Mutating a minibinder against an ACT domain-containing protein

The binder covered an exposed strand edge of its target, an ACT domain-containing protein from the Terrabacteria group, together with a largely hydrophobic sheet face on one side and a pocket between helix and sheet on the other. All structures and binding outcomes here were predicted from modeled complexes rather than measured.

Target sequence: MVDERWVFVIKVHDKPGALTAIASVFSSRGVSVDTTLGSSAAGLLEAPSTIVLSFHATERKKETLLRTLARLQQVVQVEAYPYTARELRSIAIVRVSPDEKMADLPREVHTEIISESGDSKTVLLTGATRAVDRAVHSLQERGTLKDVVSAVMAV

Starting binder sequence: MIVYVVVPRRKSSPELRQLLAEALKRVFGEDAEVVVAQNESPDEEDYFRALRRAEEEAERAAQ

In silico complex, binder last:
């Protein structure tokens, strides 16, 4: 059995109760969650919220989590994706060595230099999650990655 | 629109979190209220409390 990386896209009602219930499911099974992104329409009291979270688990544990979350009364829908799924998009901010060239990154990743200094270059990356993930790993392998923050977004 | 993000403790600087918030505003719309927070605790239940707090902050700011 091998841990893999998964993304759940969870649609919920009753946001305060929903987050508590979801937390209980993950914590009771000892699964740590990576960066989480939630979004909803402001000012709509009963508008559904979308929560995108990622984690590492075996496929079997992922299926158990999926079934358990789907049964929560606060959850309208939950969909599971492998981290590499084509439906997933990601956004990342990276800080890299000042001599790193954007042309050396995968072409399917949109890059935008936010700032430059003699010490570093800060770059926005957007694109499919698997492409952004490959770009970040390439920077790590080159030894030029100084810092990173990223999030997975709903489709 | 509100957007709230919680990042793991070990992965962010305040500068990068602020830049991520600005970038998300461009993605979700310039009228979106975005909060990007860091989990300050290793406890997983504290992670979800941080998520709930970030959501509440974004809702307050959107009013």
């Amino acid at each position: 059995m091998v841990d893999e990386r998964w993304v759940f896209v969870i649609k919920v009602h009753d946001k305060p109760g929903a987050l508590t219930a979801i937390a209980s499911v993950f914590s009771s099974r000892g699964v740590s969650v990576d960066t989480t992104l939630g979004s909803s329409a402001a000012g709509l009291l009963e508008a559904p919220s979308t929560i995108v979270l990622s984690f590492h688990a075996t496929e079997r544990k992922k299926e158990t989590l999926l079934r358990t979350l789907a049964r929560l009364q606060q959850v309208v829908q939950v969909e599971a994706y492998p981290y590499t799924a084509r439906e997933l998009r990601s956004i990342a901010i990276v800080r890299v060595s000042p001599d790193e060239k954007m042309a050396d990154l995968p072409r399917e990743v949109h890059t935008e230099i936010i700032s430059e200094s003699g010490d570093s270059k800060t770059v926005l990356l957007t694109g499919a999650t698997r492409a952004v993930d490959r770009a970040v790993h390439s920077l790590q392998e080159r030894g030029t990655l100084k810092d990173v923050v990223s999030a997975v977004m709903a489709v | 629109m509100i957007v709230y993000v919680v990042v793991p403790r070990r992965k962010s600087s305040p500068e990068l979190r602020q830049l991520l918030a600005e970038a998300l505003k461009r993605v979700f719309g310039e009228d979106a209220e975005v909060v990007v927070a860091q989990n300050e605790s290793p406890d997983e239940e504290d992670y979800f409390r941080a998520l709930r707090r970030a959501e509440e902050e974004a809702e307050r700011a959107a009013q």

The 63-residue binder paired its opening strand with target Thr36, Gly38 and Ser40. Its first helix lay across target Ile91, Ile93 and Val149, while its second reached the pocket around target Ala23 and Val33. Each mutant was made from, and compared with, the best design so far.

When L51F was assessed, the mutant was predicted to underperform the starting design. Leu51, in the binder's second helix, rested against target Leu19 and Thr36. Phenylalanine kept these contacts and reached target Ala23, but binder Arg52 lost its hydrogen bond to target Thr20, suggesting that the ring disturbed the seating of the helix. Leucine was retained.

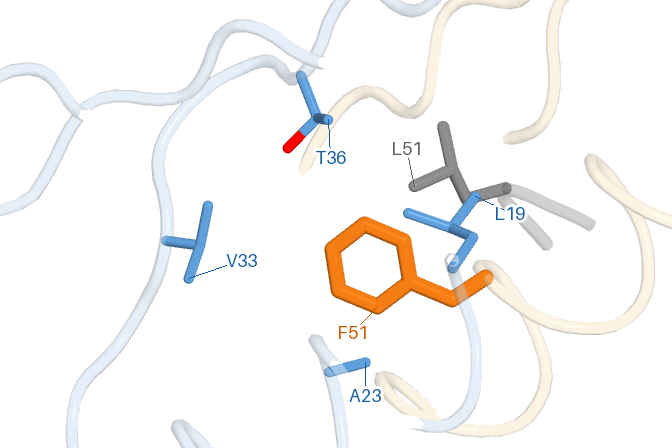
L51F is shown near target Leu19, Ala23 and Thr36, with the old side chain gray, the new one orange and target residues blue. In every panel, a dashed line is a polar contact in that particular model; the description keeps to bonds found in a majority of the models.

According to the structural model, V5A/F48Y decreased binding and was set aside. In the binder's strand, alanine gave up most of valine's contact with target Leu37. Binder Phe48 had nestled among target Ile22, Ala23, Phe26, Val33 and Leu53, whereas tyrosine lay against Ala23 and hydrogen-bonded to Thr20. The oily pocket probably accommodated a hydroxyl poorly, although either mutation could have caused the decline.

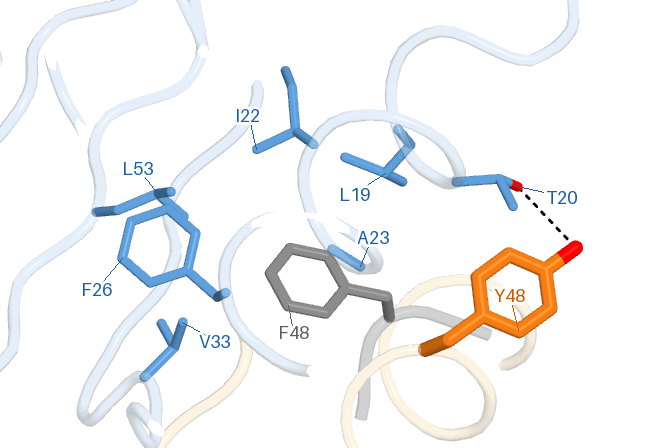
F48Y is shown with target Thr20, Ile22, Ala23, Phe26, Val33 and Leu53.

E55R, applied to the starting design, yielded a tighter predicted binder. Glu55, in the binder's second helix, had only grazed target Lys15 and Leu19. Arginine formed a salt bridge with target Asp14, so a long, positive side chain seemed better suited to this spot. The mutation was carried forward.

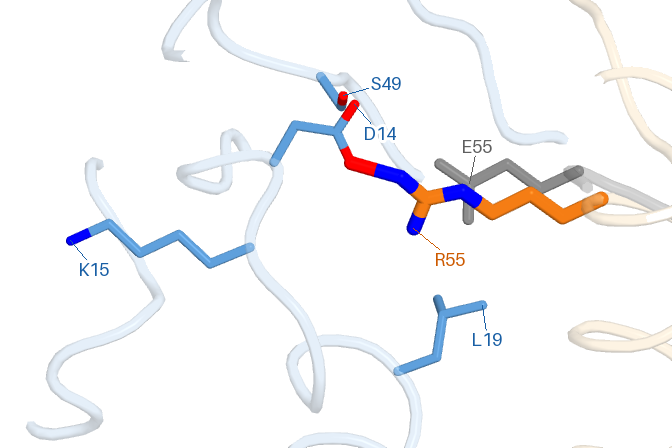
E55R is shown with target Asp14, Lys15 and Leu19.

In the calculations, V7Q/Y47H appeared to boost binding. In the binder's strand, Gln7 preserved valine's contact with target Val149 and used its amide to hydrogen-bond to the backbone of target Ser150. In the second helix, the smaller His47 kept tyrosine's packing against target Val33 and Thr36 and its hydrogen bond to the Thr36 side chain, though not to that backbone. Neither mutation could be credited alone, and both were kept.

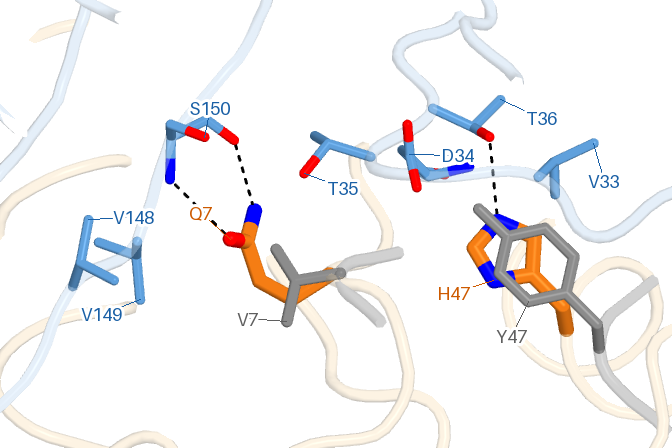
Y47H and V7Q are shown with target Val33, Thr36, Val149 and Ser150.

On assessment, E44K was predicted to perform like the best design so far and was not adopted. Binder Glu44, in a loop, had hydrogen-bonded to target Ser32 and the backbone of Val33, while lysine found no lasting partner. Those bonds may have been worth little, or renewed packing of the first helix against target Ile91 may have compensated.

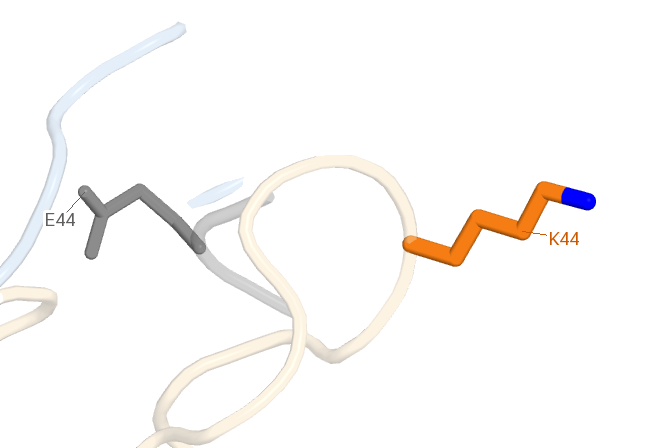
E44K is shown with the old binder laid onto the new pose.

The model indicated that P8H/L24F decreased binding. At the end of the binder's strand, histidine supplied the backbone NH that proline lacks and paired with target Asp34. In the first helix, phenylalanine pressed against target Leu37, Ile91, Ala151 and Met153, where leucine had made little contact. However, binder Phe28 lost its hold on Leu37 and Met153, so the rings may have competed for one surface. The pair was discarded.

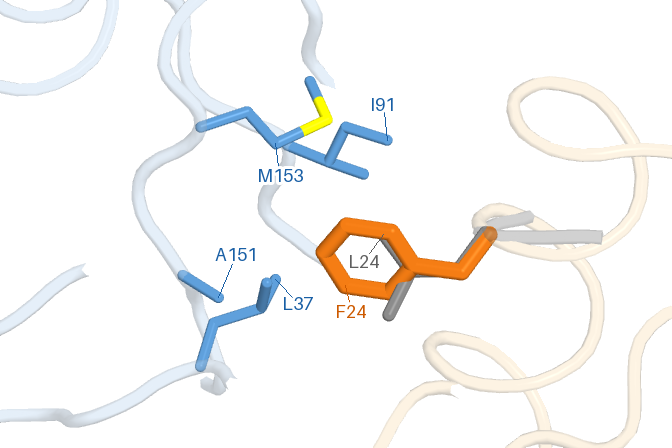
L24F is shown with target Leu37, Ile91, Ala151 and Met153.

Introducing I2L/V6Q yielded a looser predicted binder, which was dropped. Both strand positions kept their backbone hydrogen bonds, to target Ser40 and Thr36 respectively. Elsewhere, binder Tyr4 parted from target Ile51 and binder Glu44 from target Ser32, but the contacts at the mutated sites did not explain the result.

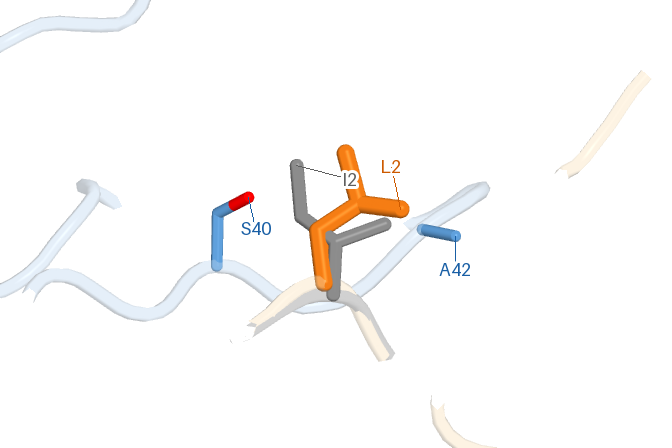
I2L is shown with target Ser40 and Ala42.

As computed, R10Q appeared to be neutral. Arg10, in the loop after the binder's strand, had merely brushed target Val148, and glutamine made no persistent contact. There was apparently little to lose, and arginine stayed.

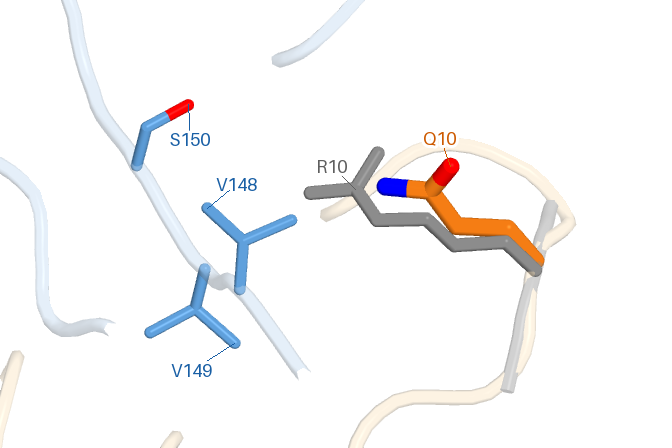
R10Q is shown with target Val148, Val149 and Ser150.

When P8H/R17M was assessed, its predicted binding matched that of the best design so far. Binder His8 again paired with the backbone of target Asp34, while position 17 in the first helix only skimmed target Val149 with either side chain. The added backbone bond brought no net gain, and the mutant was not kept. By comparison, L24F looked the likelier cause of the earlier P8H/L24F decline.

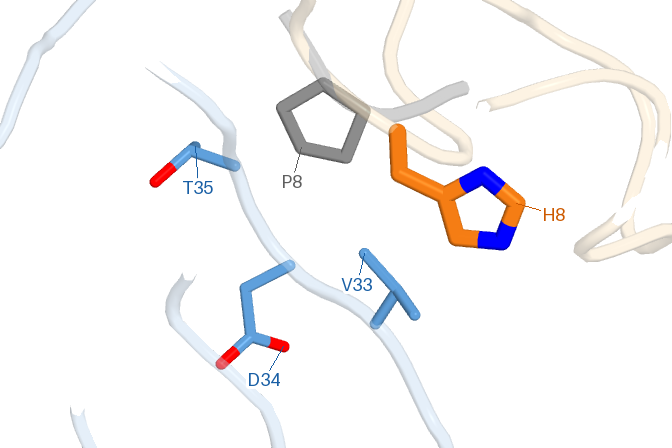
P8H is shown with target Val33, Asp34 and Thr35.

According to the model, V6T/R17S decreased binding and was rejected. Binder Thr6 kept the backbone bond to target Thr36, and Ser17 remained at the fringe of the interface. Binder Ser13 lost its hydrogen bond to target Asp147, and binder His47 its packing against target Thr36. As with glutamine, a polar group at position 6 may have been unfavorable, but its effect was not isolated.

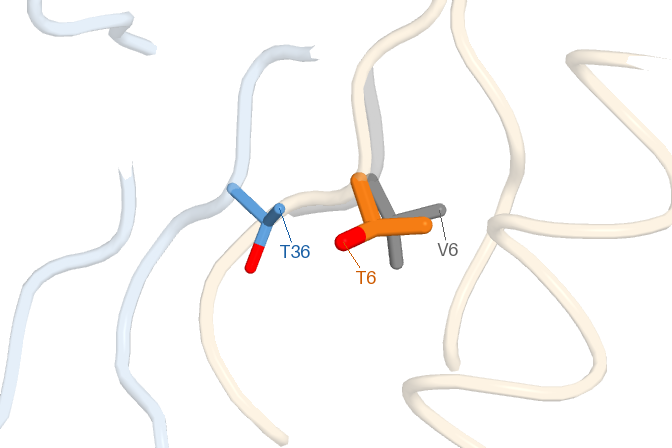
V6T is shown with target Thr36.

P8S/E45Y, applied to the best design so far, yielded a tighter predicted binder, and both mutations were carried forward. Unlike proline, binder Ser8 paired with the backbone of target Asp34. Tyr45, in the second helix, still leaned on target Ser27 but lacked glutamate's hydrogen bond. Binder Gln7 gained a hydrogen bond to the backbone of target Val148, binder Arg9 a salt bridge with target Asp34, and binder Arg10 a hydrogen bond to target Gln140. Histidine had made the same backbone pairing without benefit, so serine may have helped by letting its neighbors settle, though Tyr45 could also have contributed.

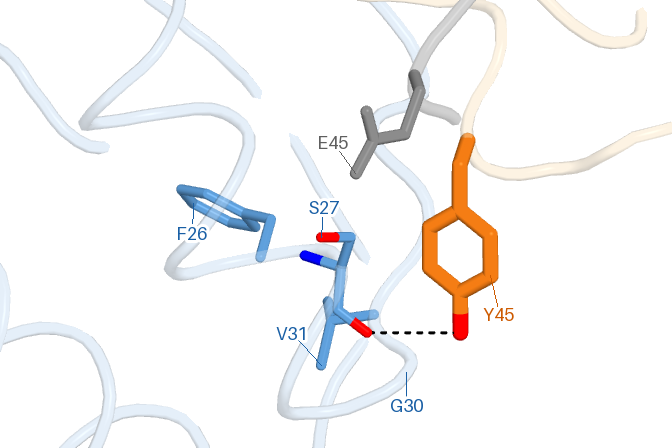
E45Y is shown with target Phe26, Ser27, Gly30 and Val31.

In the calculations, V6A/L51F appeared to compromise binding and was not retained. Binder Ala6 preserved the backbone bond to target Thr36, and Phe51 spread beyond leucine's footprint to target Leu37, Gly38 and Ile51. Meanwhile, binder Ala23 and Leu24 lost contact with target Leu124 and Ile91, respectively. As with L51F alone, extra packing by the ring came with losses elsewhere.

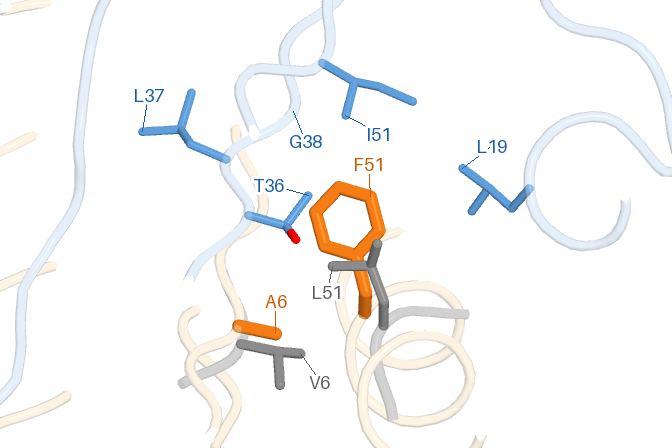
L51F and V6A are shown with target Leu19, Thr36, Leu37, Gly38 and Ile51.

Once assessed, V3I/L19D was expected to bind about as well as the best design so far, which stayed unchanged. In the binder's strand, Ile3 added target Ser39 to valine's contact with Leu37. In the first helix, Asp19 still touched target Ile93 but no longer Ile114. A charge usually suits such a nonpolar patch poorly, so the site was perhaps partly exposed, or the two effects canceled.

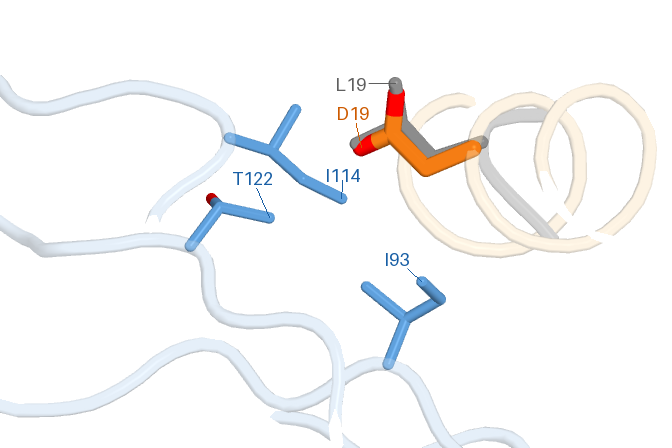
L19D is shown with target Ile93, Ile114 and Thr122.

The structural model suggested that E44N/Y45S left binding unaffected. Binder Asn44 kept the contact with target Ser32 and added hydrogen bonds to the target backbone at Val31 and Val33, while Ser45 nearly lost touch with target Ser27. Polar gains may have balanced lost packing, and neither mutation was adopted.

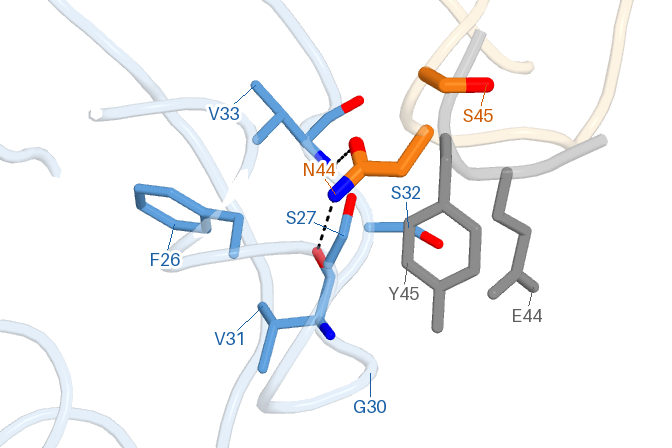
E44N and Y45S are shown with target Ser27, Val31, Ser32 and Val33.

Applying R10K/K11L yielded a binder predicted to be equivalent to the best design so far. In the binder's loop, Lys10 lacked arginine's hydrogen bond to target Gln140 and most of its contact with Val148. Position 11 scarcely reached target Asp147 and Val148 before or after. The Gln140 bond thus seemed dispensable, and the existing residues remained.

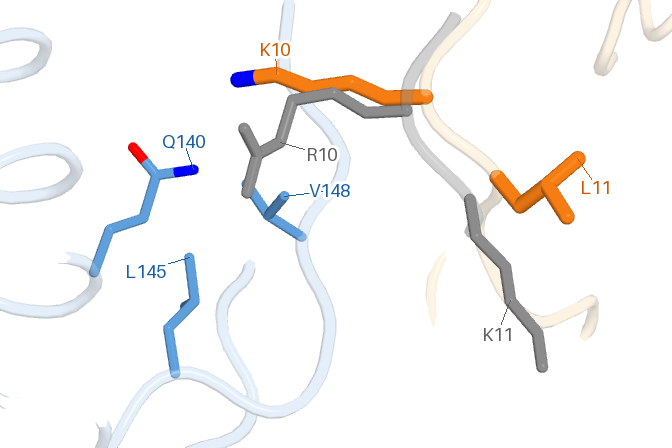
R10K and K11L are shown with target Gln140, Leu145 and Val148.

As computed, S12V/H47L appeared to compromise binding severely and was discarded. Binder loop position 12 touched target Val149 as either serine or valine. Binder His47 had hydrogen-bonded to target Thr36 and the backbone of Val33 while resting against Val33 and Thr35, but leucine kept only the packing with Val33. Binder Gln7 and Arg10 also lost hydrogen bonds. Removing a polar partner of the target's strand was the likeliest cause, although a role for S12V was not excluded.

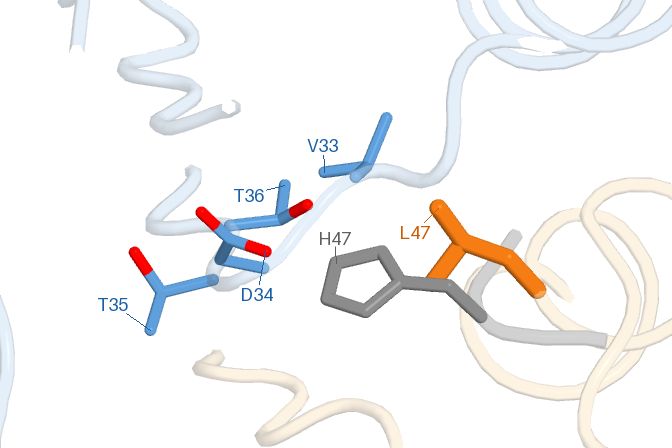
H47L is shown with target Val33, Asp34, Thr35 and Thr36.

When R9G/R26D was assessed, the mutant was predicted to perform like the best design so far and was not kept. Binder Arg9, in the loop, and Arg26, in the first helix, had formed salt bridges with target Asp34 and Glu112, respectively, and neither replacement held a contact. Surface salt bridges compete with water and may have added little, though a restored bridge from binder Arg55 to target Asp14 could have offset their loss.

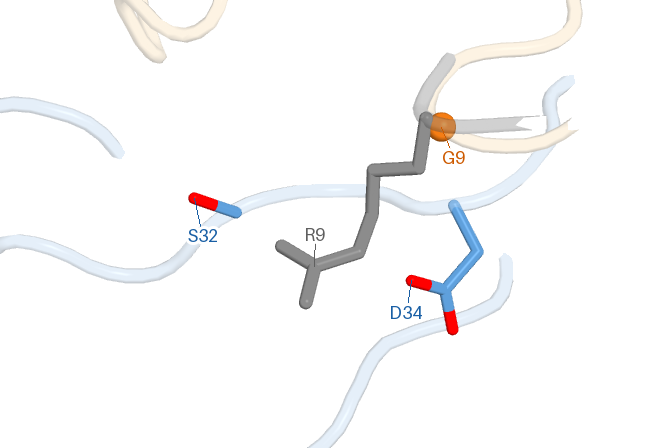
R9G is shown with target Ser32 and Asp34.

The best design overall carried V7Q/P8S/E45Y/Y47H/E55R. It was predicted to bind far better than the starting design, with a confidently modeled interface.

Final binder sequence: MIVYVVQSRRKSSPELRQLLAEALKRVFGEDAEVVVAQNESPDEYDHFRALRRAREEAERAAQ

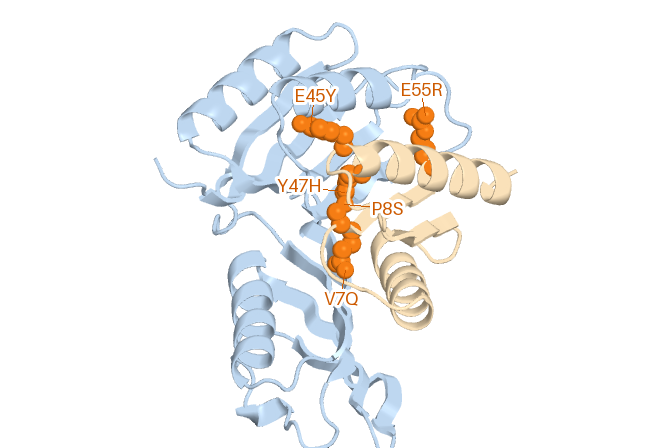
The final complex is shown with the target pale blue, the binder pale orange and the side chains that differ from the start as orange spheres.

The predictions favored a binder strand paired through positions 2, 4, 6 and 8 with target Ser40, Gly38, Thr36 and Asp34. Its preferred form had valines at 5 and 6, a glutamine at 7 that could reach the target backbone, and a small serine at 8, although these were changed only alongside other residues. In the first helix, binder Leu16 and Leu20 provided hydrophobic cover for target Ile93 and Val149.

In the binder's second helix, the predictions favored a hydrogen-bonding ring at 47, a nonpolar phenylalanine at 48 and leucine at 51, with tyrosine accepted at 45. Arginine at 55 was the only mutation that improved predicted binding in isolation, although in the final complex it lay against target Leu19 without a steady salt bridge. Charged side chains at binder positions 9, 10, 26 and 44 appeared replaceable. The predictions argued against phenylalanine at 51 and, on the less certain evidence of paired mutations, against leucine at 47, tyrosine at 48, phenylalanine at 24 and replacing the valines at 5 or 6.